# Designing a minibinder against a Spiroplasma phosphotransferase

The target is a phosphotransferase from Spiroplasma, possibly a single domain of it.

Target sequence: MPYYHNLINLSEQIINKQILEQISSLVKQLHNIKFDNKSLIKTWKGLEQLNLYCNLTTSNPCLEKITSEVIKWIATYQPTTIVLSHNDLTLNNFVKKNNCWYLIDWDFACWNDELFDIASFASESLTSETEINTWFNCFNLNNEQIIIAKKWMNYQNLIWYYWACYLYEQTNLNIYKEISESKLTNLLK

Starting binder: MRRRRRRRRRNFRSREEIRRVKNFLKAIIKRYPDDEVIQRLLPAALPDDDDDDFDFLVKFLDN

Backbone model:
């Protein structure tokens, strides 16, 4: 069995502007691939997916207002740019070898809003508003796109809250309780 | 003392849906052999369900 010593996971790195520029370049390359035929894989159905996740377990009454706002937004939102989207841009899914970043674990990939992946990395990986603004600036997002990305971040916090609650119920693993508490904190700010 | 946190997969998709994504990506890789971005980026997406994605990437990059 070969030994491989040269891979660096992004979760092992300090996040700075240079790293964000490198990672955003990779995400841009993915989103810029043009396809002649999109028919073989699904498109993310935002309202349908929200309903799926929010019904995995008992509704949290503290989230009634934000849930209503997210439903209202997603029910009428029309993405302007659809791309091949990874949909799971966590730090653990980026690996570096020979000064090149690669993206692994594509199980969630589908056709989706270009802004979904951008928002997902911000909501999963970045903690400060300064980091998030630096990340969005790497994509040259205008003010309307930033508003949409932040609405996607709320959407993503909501679905992953219920996903984590459900998996905690199914497994009793404390990591899912920790994730649900983190997402709840983000939603109630 | 550091404790490495392994994030559990957030996979909520069926095995069939995952297989469709991988089959689509395989087809794209074969259809566009001269596209540098496709050939560099998409093969990292192809590990089997039973393989660690990290171990697959190492093997792929060393070929």

All structures here are computed, and every statement about binding comes from a prediction rather than a measurement.

## Around the target's Asp107 and Phe108

What happens on mutating the binder's arginine 9 and alanine 44 to lysine?

Predicted affinity decreases. Lys9, in helix 1, forms a salt bridge with target Asp107 that the arginine lacked. Lys44, in helix 3, loses the alanine's light contact with target Leu103, Ile104 and Trp106. A long, charged side chain may suit that greasy patch poorly. The starting design remains the parent, the design on which the next mutant is built.

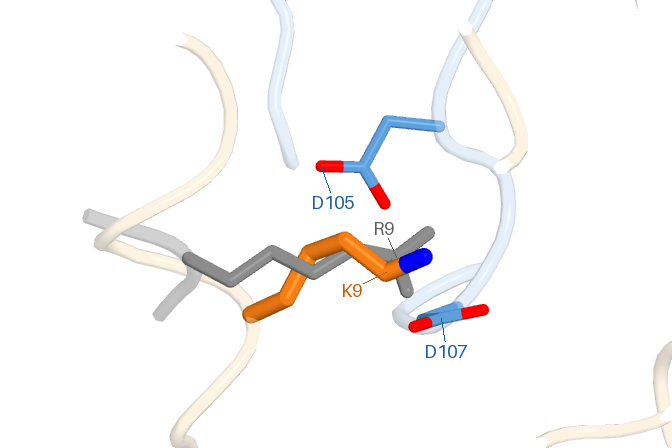
Arginine 9 to lysine near target Asp105 and Asp107, with the old side chain gray, the new one orange and target residues blue. These views use one predicted model apiece and draw its polar contacts as dashes; the text counts only contacts that most of the models share.

What about valine 21 to isoleucine with phenylalanine 54 to alanine?

The pair is predicted to be beneficial, and this mutant becomes the parent. In helix 2, the valine only grazed the target, whereas the longer isoleucine rests against target Ala109. In helix 4, Ala54 gives up most of the ring's contact with target Leu7. The binder repositions, bringing its Phe24, Ile28 and Arg31 against target Leu84, Ile33 and Phe35, respectively. A closer fit of helix 2 plausibly explains the gain, though either mutation could cause it.

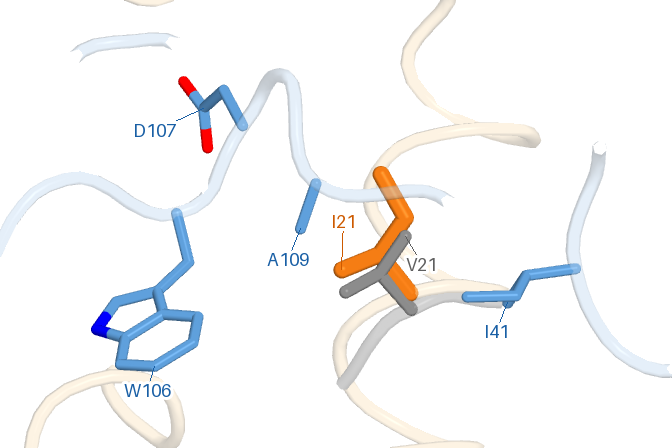
Valine 21 to isoleucine beside target Ile41, Trp106, Asp107 and Ala109.

How does the binder respond to arginine 10 to asparagine and arginine 20 to tryptophan?

Predicted affinity decreases sharply, so the parent stays. Arg10 in helix 1 only brushed target Trp163 and Leu167, as Arg20 in helix 2 did target Leu40 and Ile41. The mutant cannot be placed reliably on the target, and those slight contacts do not explain why.

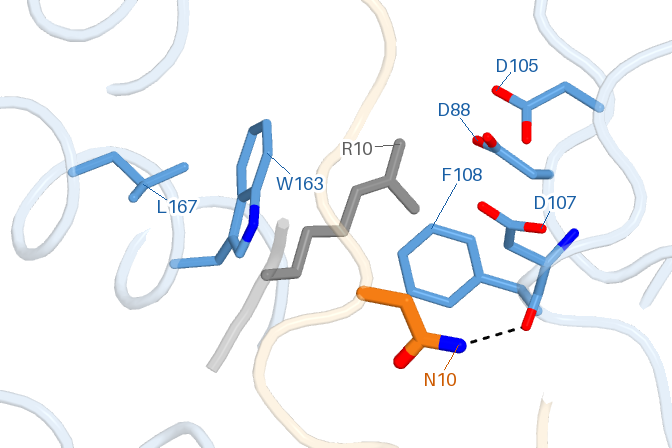
Arginine 10 to asparagine, with target Asp105, Asp107, Phe108 and Trp163 among the residues drawn.

And if glutamate 17 changes to histidine and isoleucine 18 to leucine?

These helix 2 mutations are predicted to destabilize the complex and are dropped. His17 loses the glutamate's salt bridge with target Lys42, while Leu18 still lies against target Asp107. The binder also moves, pulling its Asp53 away from target Ile104 and the Asp105 backbone, so the cost may arise far from the mutations.

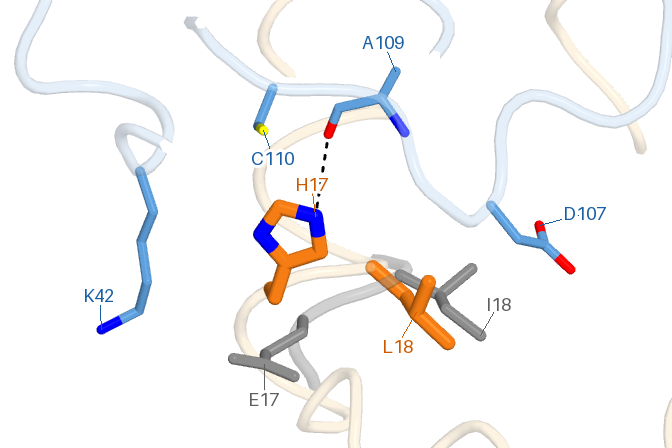
Glutamate 17 to histidine and isoleucine 18 to leucine near target Lys42 and Asp107.

## The target's hydrophobic surfaces and their edges

What follows from leucine 25 to lysine, arginine 31 to lysine, leucine 57 to glutamate and leucine 61 to aspartate?

The set is predicted to be strongly deleterious and is discarded. In the parent, binder Leu25 meets target Trp106, Arg31 meets target Phe35, and the two helix 4 leucines lie against target Tyr102. No dependable binding mode emerges for the mutant. Charging all three leucines probably removes nonpolar packing and may weaken the binder's own fold.

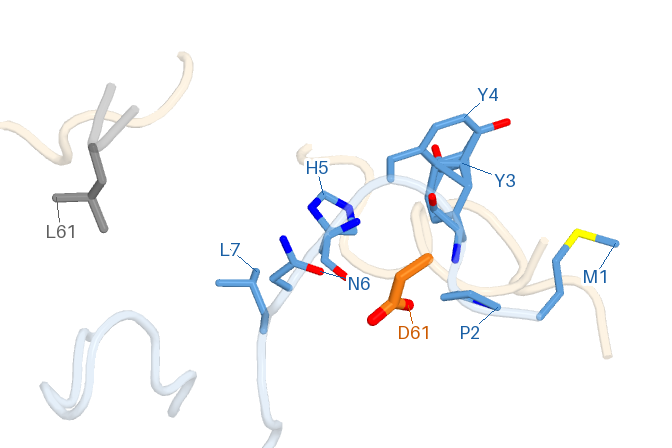
Leucine 61 to aspartate, with the mutant laid onto the parent's pose beside target Met1 through Leu7.

How does a mutant with phenylalanine 12 to tryptophan, arginine 40 to lysine, leucine 42 to methionine and aspartate 55 to serine fare?

Predicted affinity decreases greatly, leaving the parent in place. Trp12 reaches more of the target's aromatic surface, including Phe108 and Trp163, and hydrogen-bonds to target Tyr53. However, Lys40 loses the arginine's hydrogen bonds to target Gln29 and the Trp101 backbone, and Met42 leaves target Ile33 and Trp106. Position 55 had little contact to lose. The helix 3 losses may outweigh what the larger ring adds.

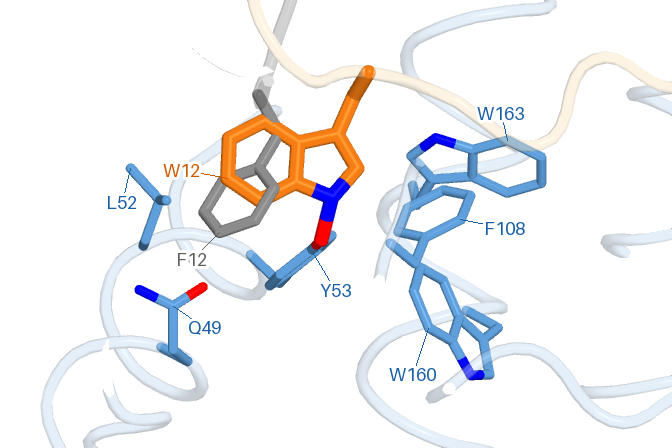
Phenylalanine 12 to tryptophan among target Tyr53, Phe108, Trp160 and Trp163.

What is the effect of arginine 13 to asparagine, valine 37 to leucine and alanine 54 to glycine?

The combination is predicted to be deleterious and is not kept. In the loop after helix 1, Asn13 trades the arginine's packing and backbone hydrogen bond at target Phe108 for a bond to the target's Asp107 backbone. Leu37 adds contact with target Ile33, but binder Ile28 loses it. Gly54 leaves the target and may loosen helix 4.

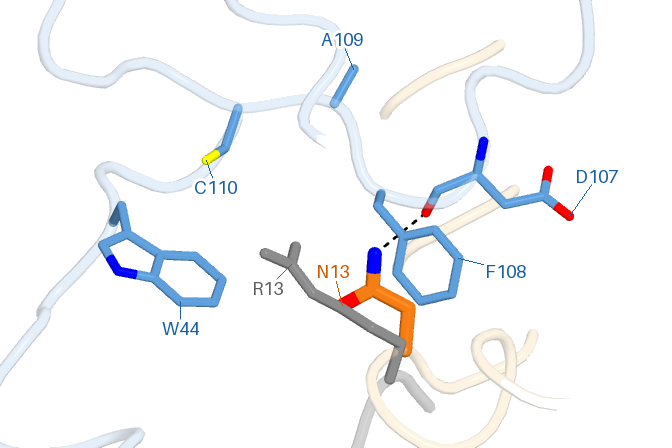
Arginine 13 to asparagine near target Asp107, Phe108 and Ala109.

What if arginine 13 becomes phenylalanine, glutamate 17 leucine and alanine 44 arginine?

The three are predicted to destabilize the complex severely, and the parent is unchanged. The new side chains can supply neither the hydrogen bond from position 13 to target Phe108 nor the salt bridge from 17 to target Lys42. Position 44 again puts a long cation where alanine skimmed nonpolar residues. The mutant's placement is too uncertain to single out a cause.

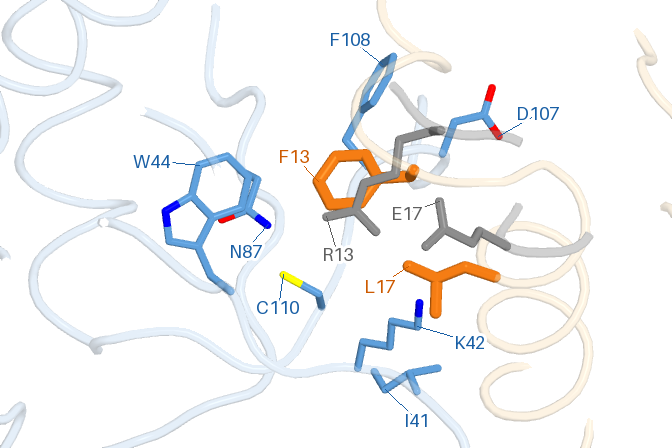
Arginine 13 to phenylalanine and glutamate 17 to leucine near target Lys42, Asp107 and Phe108.

Do arginine 7 to serine and leucine 61 to lysine make a difference?

Together they are predicted to be neutral, and the parent is retained. Arg7 had only faint contacts, and Ser7 has no lasting ones. Lys61 gives up the leucine's contact with target Lys97 and Tyr102, while binder Ala44 settles against Tyr102 as the binder shifts. The leucine's contact therefore seems dispensable in this setting.

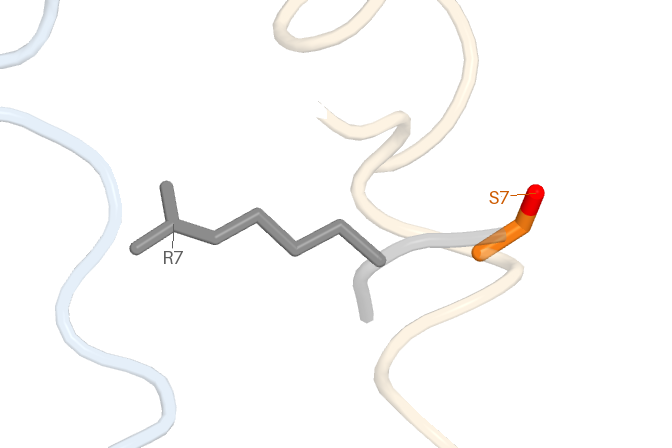
Arginine 7 to serine, with the parent laid onto the new pose and no target residue close enough to draw.

What comes of arginine 8 to glycine, arginine 13 to glutamine, leucine 41 to isoleucine and valine 58 to glutamate?

Predicted affinity increases, and all four pass into the new parent. In helix 3, Ile41 keeps target Leu26 and Leu30 and exchanges Trp106 for Gln29 and Ile33, suggesting that its branched shape suits this target helix. The Gly8 backbone hydrogen-bonds to target Tyr176, where the arginine made no regular contact. Gln13 stays against target Phe108 without the old hydrogen bond, and Glu58 lets go of target Leu7 and Lys97. No one mutation can take the credit.

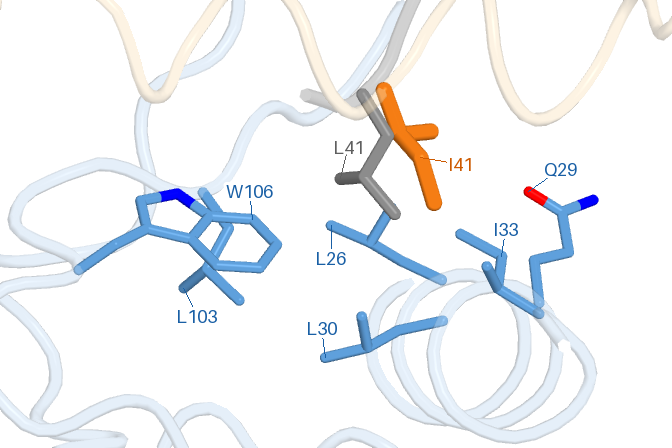
Leucine 41 to isoleucine among target Leu26, Gln29, Leu30, Ile33 and Trp106.

## Helices 1 and 2 and the target's Tyr176 and Phe35

How do arginine 7 to tyrosine, isoleucine 18 to serine, arginine 20 to serine and alanine 44 to phenylalanine affect the complex?

They are predicted to destabilize it substantially and are set aside. Tyr7 gains contact with target Tyr176, but the small serines hardly reach target Asp107, Leu40 and Ile41, which their predecessors covered. Phe44 loses the alanine's contact with target Tyr102 despite its size. Helix 2 also slips from target Leu84, Ile33 and Phe35, a likely part of the cost.

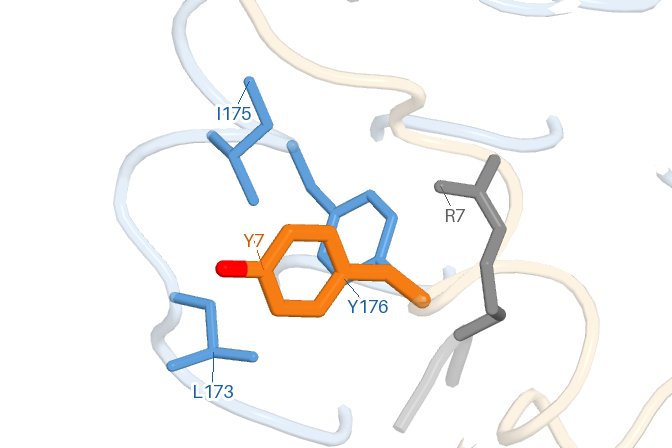
Arginine 7 to tyrosine near target Leu173, Ile175 and Tyr176, with the parent laid onto the new pose.

What about arginine 9 to leucine, alanine 45 to valine and aspartate 62 to leucine?

A large decrease in affinity is predicted, so the parent stands. Leu9 and Leu62 gain contacts, with target Leu167 and Tyr176 and with target Tyr4, respectively. Val45 meets target Trp106 as the alanine did. Yet the binder shifts, and its Arg20, Phe24 and Ala44 lose contacts. New hydrophobic contacts at the binder's ends apparently do not make up for a disturbed middle.

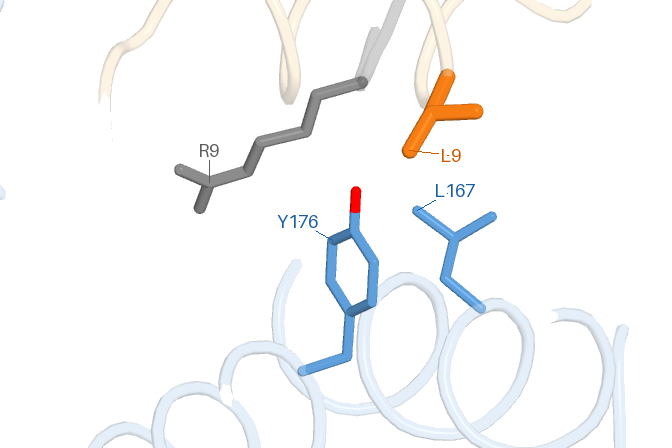
Arginine 9 to leucine near target Leu167 and Tyr176, with the parent laid onto the new pose.

Where do glutamine 13 to serine, isoleucine 18 to tyrosine, alanine 27 to leucine and arginine 31 to serine lead?

This mutant is predicted to be highly deleterious and goes no further. Ser13 hydrogen-bonds to the target's Asp107 backbone but leaves Phe108, much as asparagine did. Tyr18 still meets target Asp107, Leu27 only skims target Leu40, and Ser31 abandons target Phe35. Helix 2 again loses hydrophobic contacts, which may account for the drop.

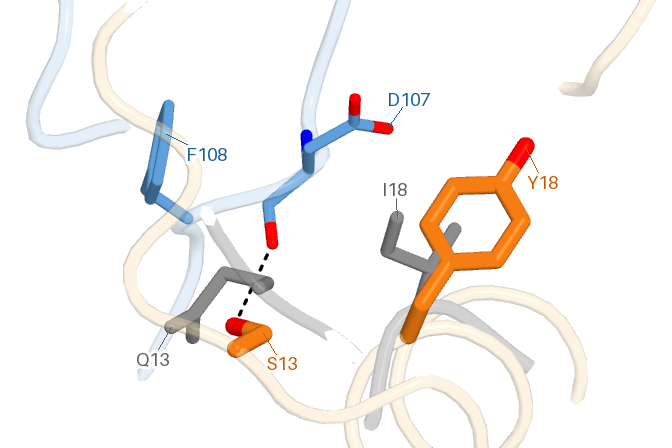
Glutamine 13 to serine and isoleucine 18 to tyrosine beside target Asp107 and Phe108.

## Along the target's Tyr102 to Asp107

What happens with proline 43 to leucine and aspartate 53 to glutamate?

The pair is predicted to stabilize the complex and is carried into the parent. Leu43 lies against target Tyr102, which the proline did not engage, and removing proline may also steady helix 3. The longer Glu53 keeps target Ile104 and hydrogen-bonds to the Asp105 backbone, although it sits near the like-charged target Asp107. The gain comes even though binder Glu17 loses its salt bridge with target Lys42.

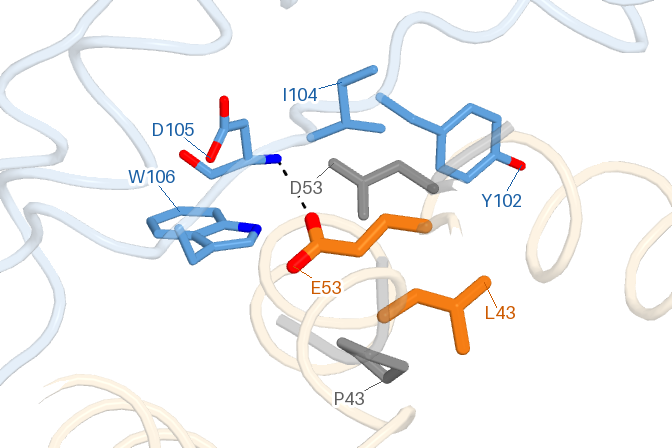
Aspartate 53 to glutamate and proline 43 to leucine near target Tyr102, Ile104, Asp105 and Trp106.

How does the binder take asparagine 11 to isoleucine, glutamate 17 to leucine and leucine 42 to phenylalanine?

Predicted affinity increases, making this mutant the parent. Phe42 keeps target Ile33 and Trp106 and also reaches Leu30 and Leu84, plausibly filling this hydrophobic pocket better. Leu17 rests against target Lys42 with no salt bridge left to sacrifice, so its presence in an earlier deleterious mutant did not rule it out. Ile11 loosens contact with target Leu167. Elsewhere, binder Arg2 gains a salt bridge with target Asp105.

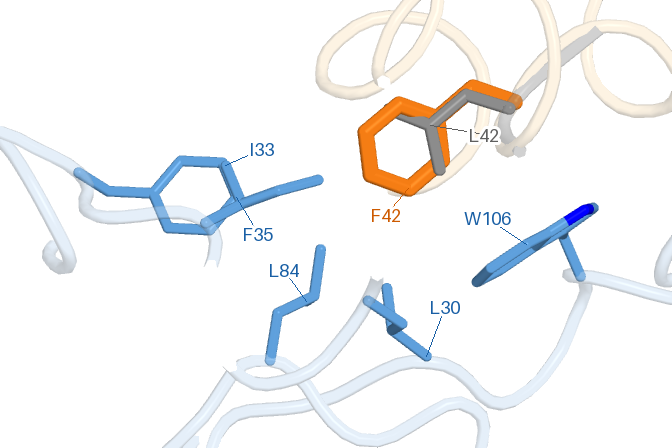
Leucine 42 to phenylalanine among target Leu30, Ile33, Phe35, Leu84 and Trp106.

What if phenylalanine 42 returns to leucine while glutamate 53 changes to proline?

The change is predicted to be strongly deleterious, and the parent is kept. Leu42 no longer reaches target Leu30 or Leu84. Pro53 still touches target Ile104 but loses the hydrogen bonds to the target's Asp105 and Trp106 backbone. Either loss could matter, and this mutant does not separate them.

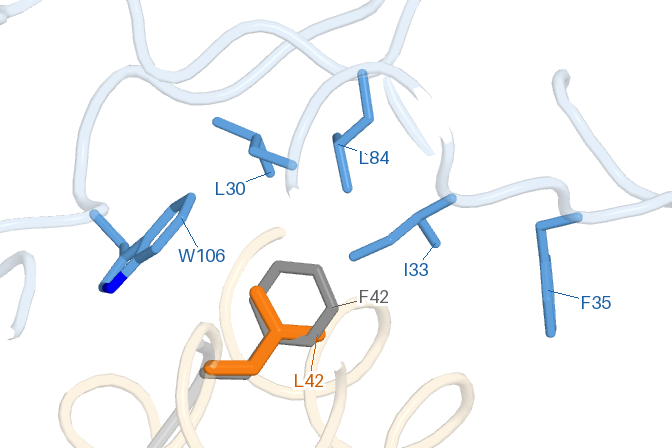
Phenylalanine 42 to leucine near target Leu30, Ile33, Phe35, Leu84 and Trp106.

What do arginine 6 to glutamate and leucine 61 to methionine do?

Predicted affinity decreases steeply, and neither is adopted. Arg6 formed salt bridges with target Asp105 and Asp107, whereas Glu6 only grazes target Ile175 and Tyr176. Binder Arg2 loses its salt bridge too. Since Met61 preserves the leucine's contacts, charge reversal beside an acidic loop is the likelier cause.

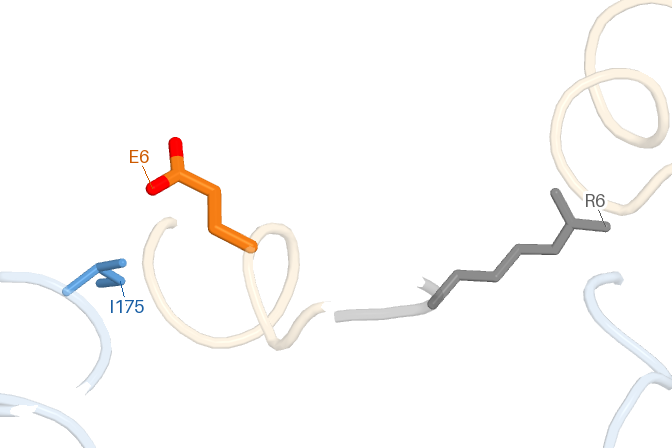
Arginine 6 to glutamate near target Ile175, with the parent laid onto the new pose.

## What the target wants from a binder

The best design is the parent that gained Ile11, Leu17 and Phe42. It also carries Gly8, Gln13, Ile21, Ile41, Leu43, Glu53, Ala54 and Glu58. Its interface is modelled with confidence, and its predicted affinity is far above that of the starting design.

Final binder: MRRRRRRGRRIFQSRELIRRIKNFLKAIIKRYPDDEVIQRIFLAALPDDDDDEADFLEKFLDN

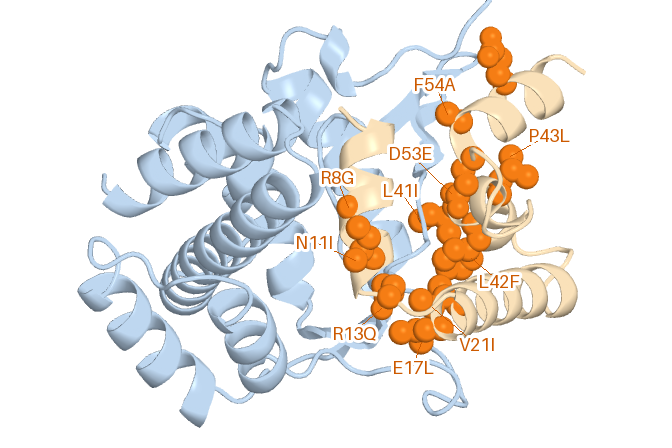
The final complex, with the target pale blue, the binder pale orange and side chains that differ from the start as orange spheres.

Mutations always came in groups, so preferences at single positions are inferences. The predictions favor a hydrophobic center: binder Ile41 and Phe42 against target Leu26, Leu30, Ile33, Leu84 and Trp106, with Leu43 on target Tyr102. From helix 2, they favor nonpolar Ile21, Phe24, Leu25 and Ile28 covering target Ala109, Trp111, Trp106 and Phe35.

Around that center, they favor binder arginines at 2, 5, 6, 9 and 10, which in the final model pair with the target's acidic Asp88, Asp105, Asp107 and Glu124. Binder Phe12 sits among target aromatics, Gln13 is long enough to lie against target Phe108, and Arg40 and Glu53 hydrogen-bond to the target's backbone.

The predictions argue against an acidic residue at binder position 6, bulky replacements for Ala44, changes to Ile18, proline at 53 and charging several interface leucines at once. They also warn against trusting a new contact on its own, since mutants that gain at the edges while loosening the center tend to lose predicted affinity.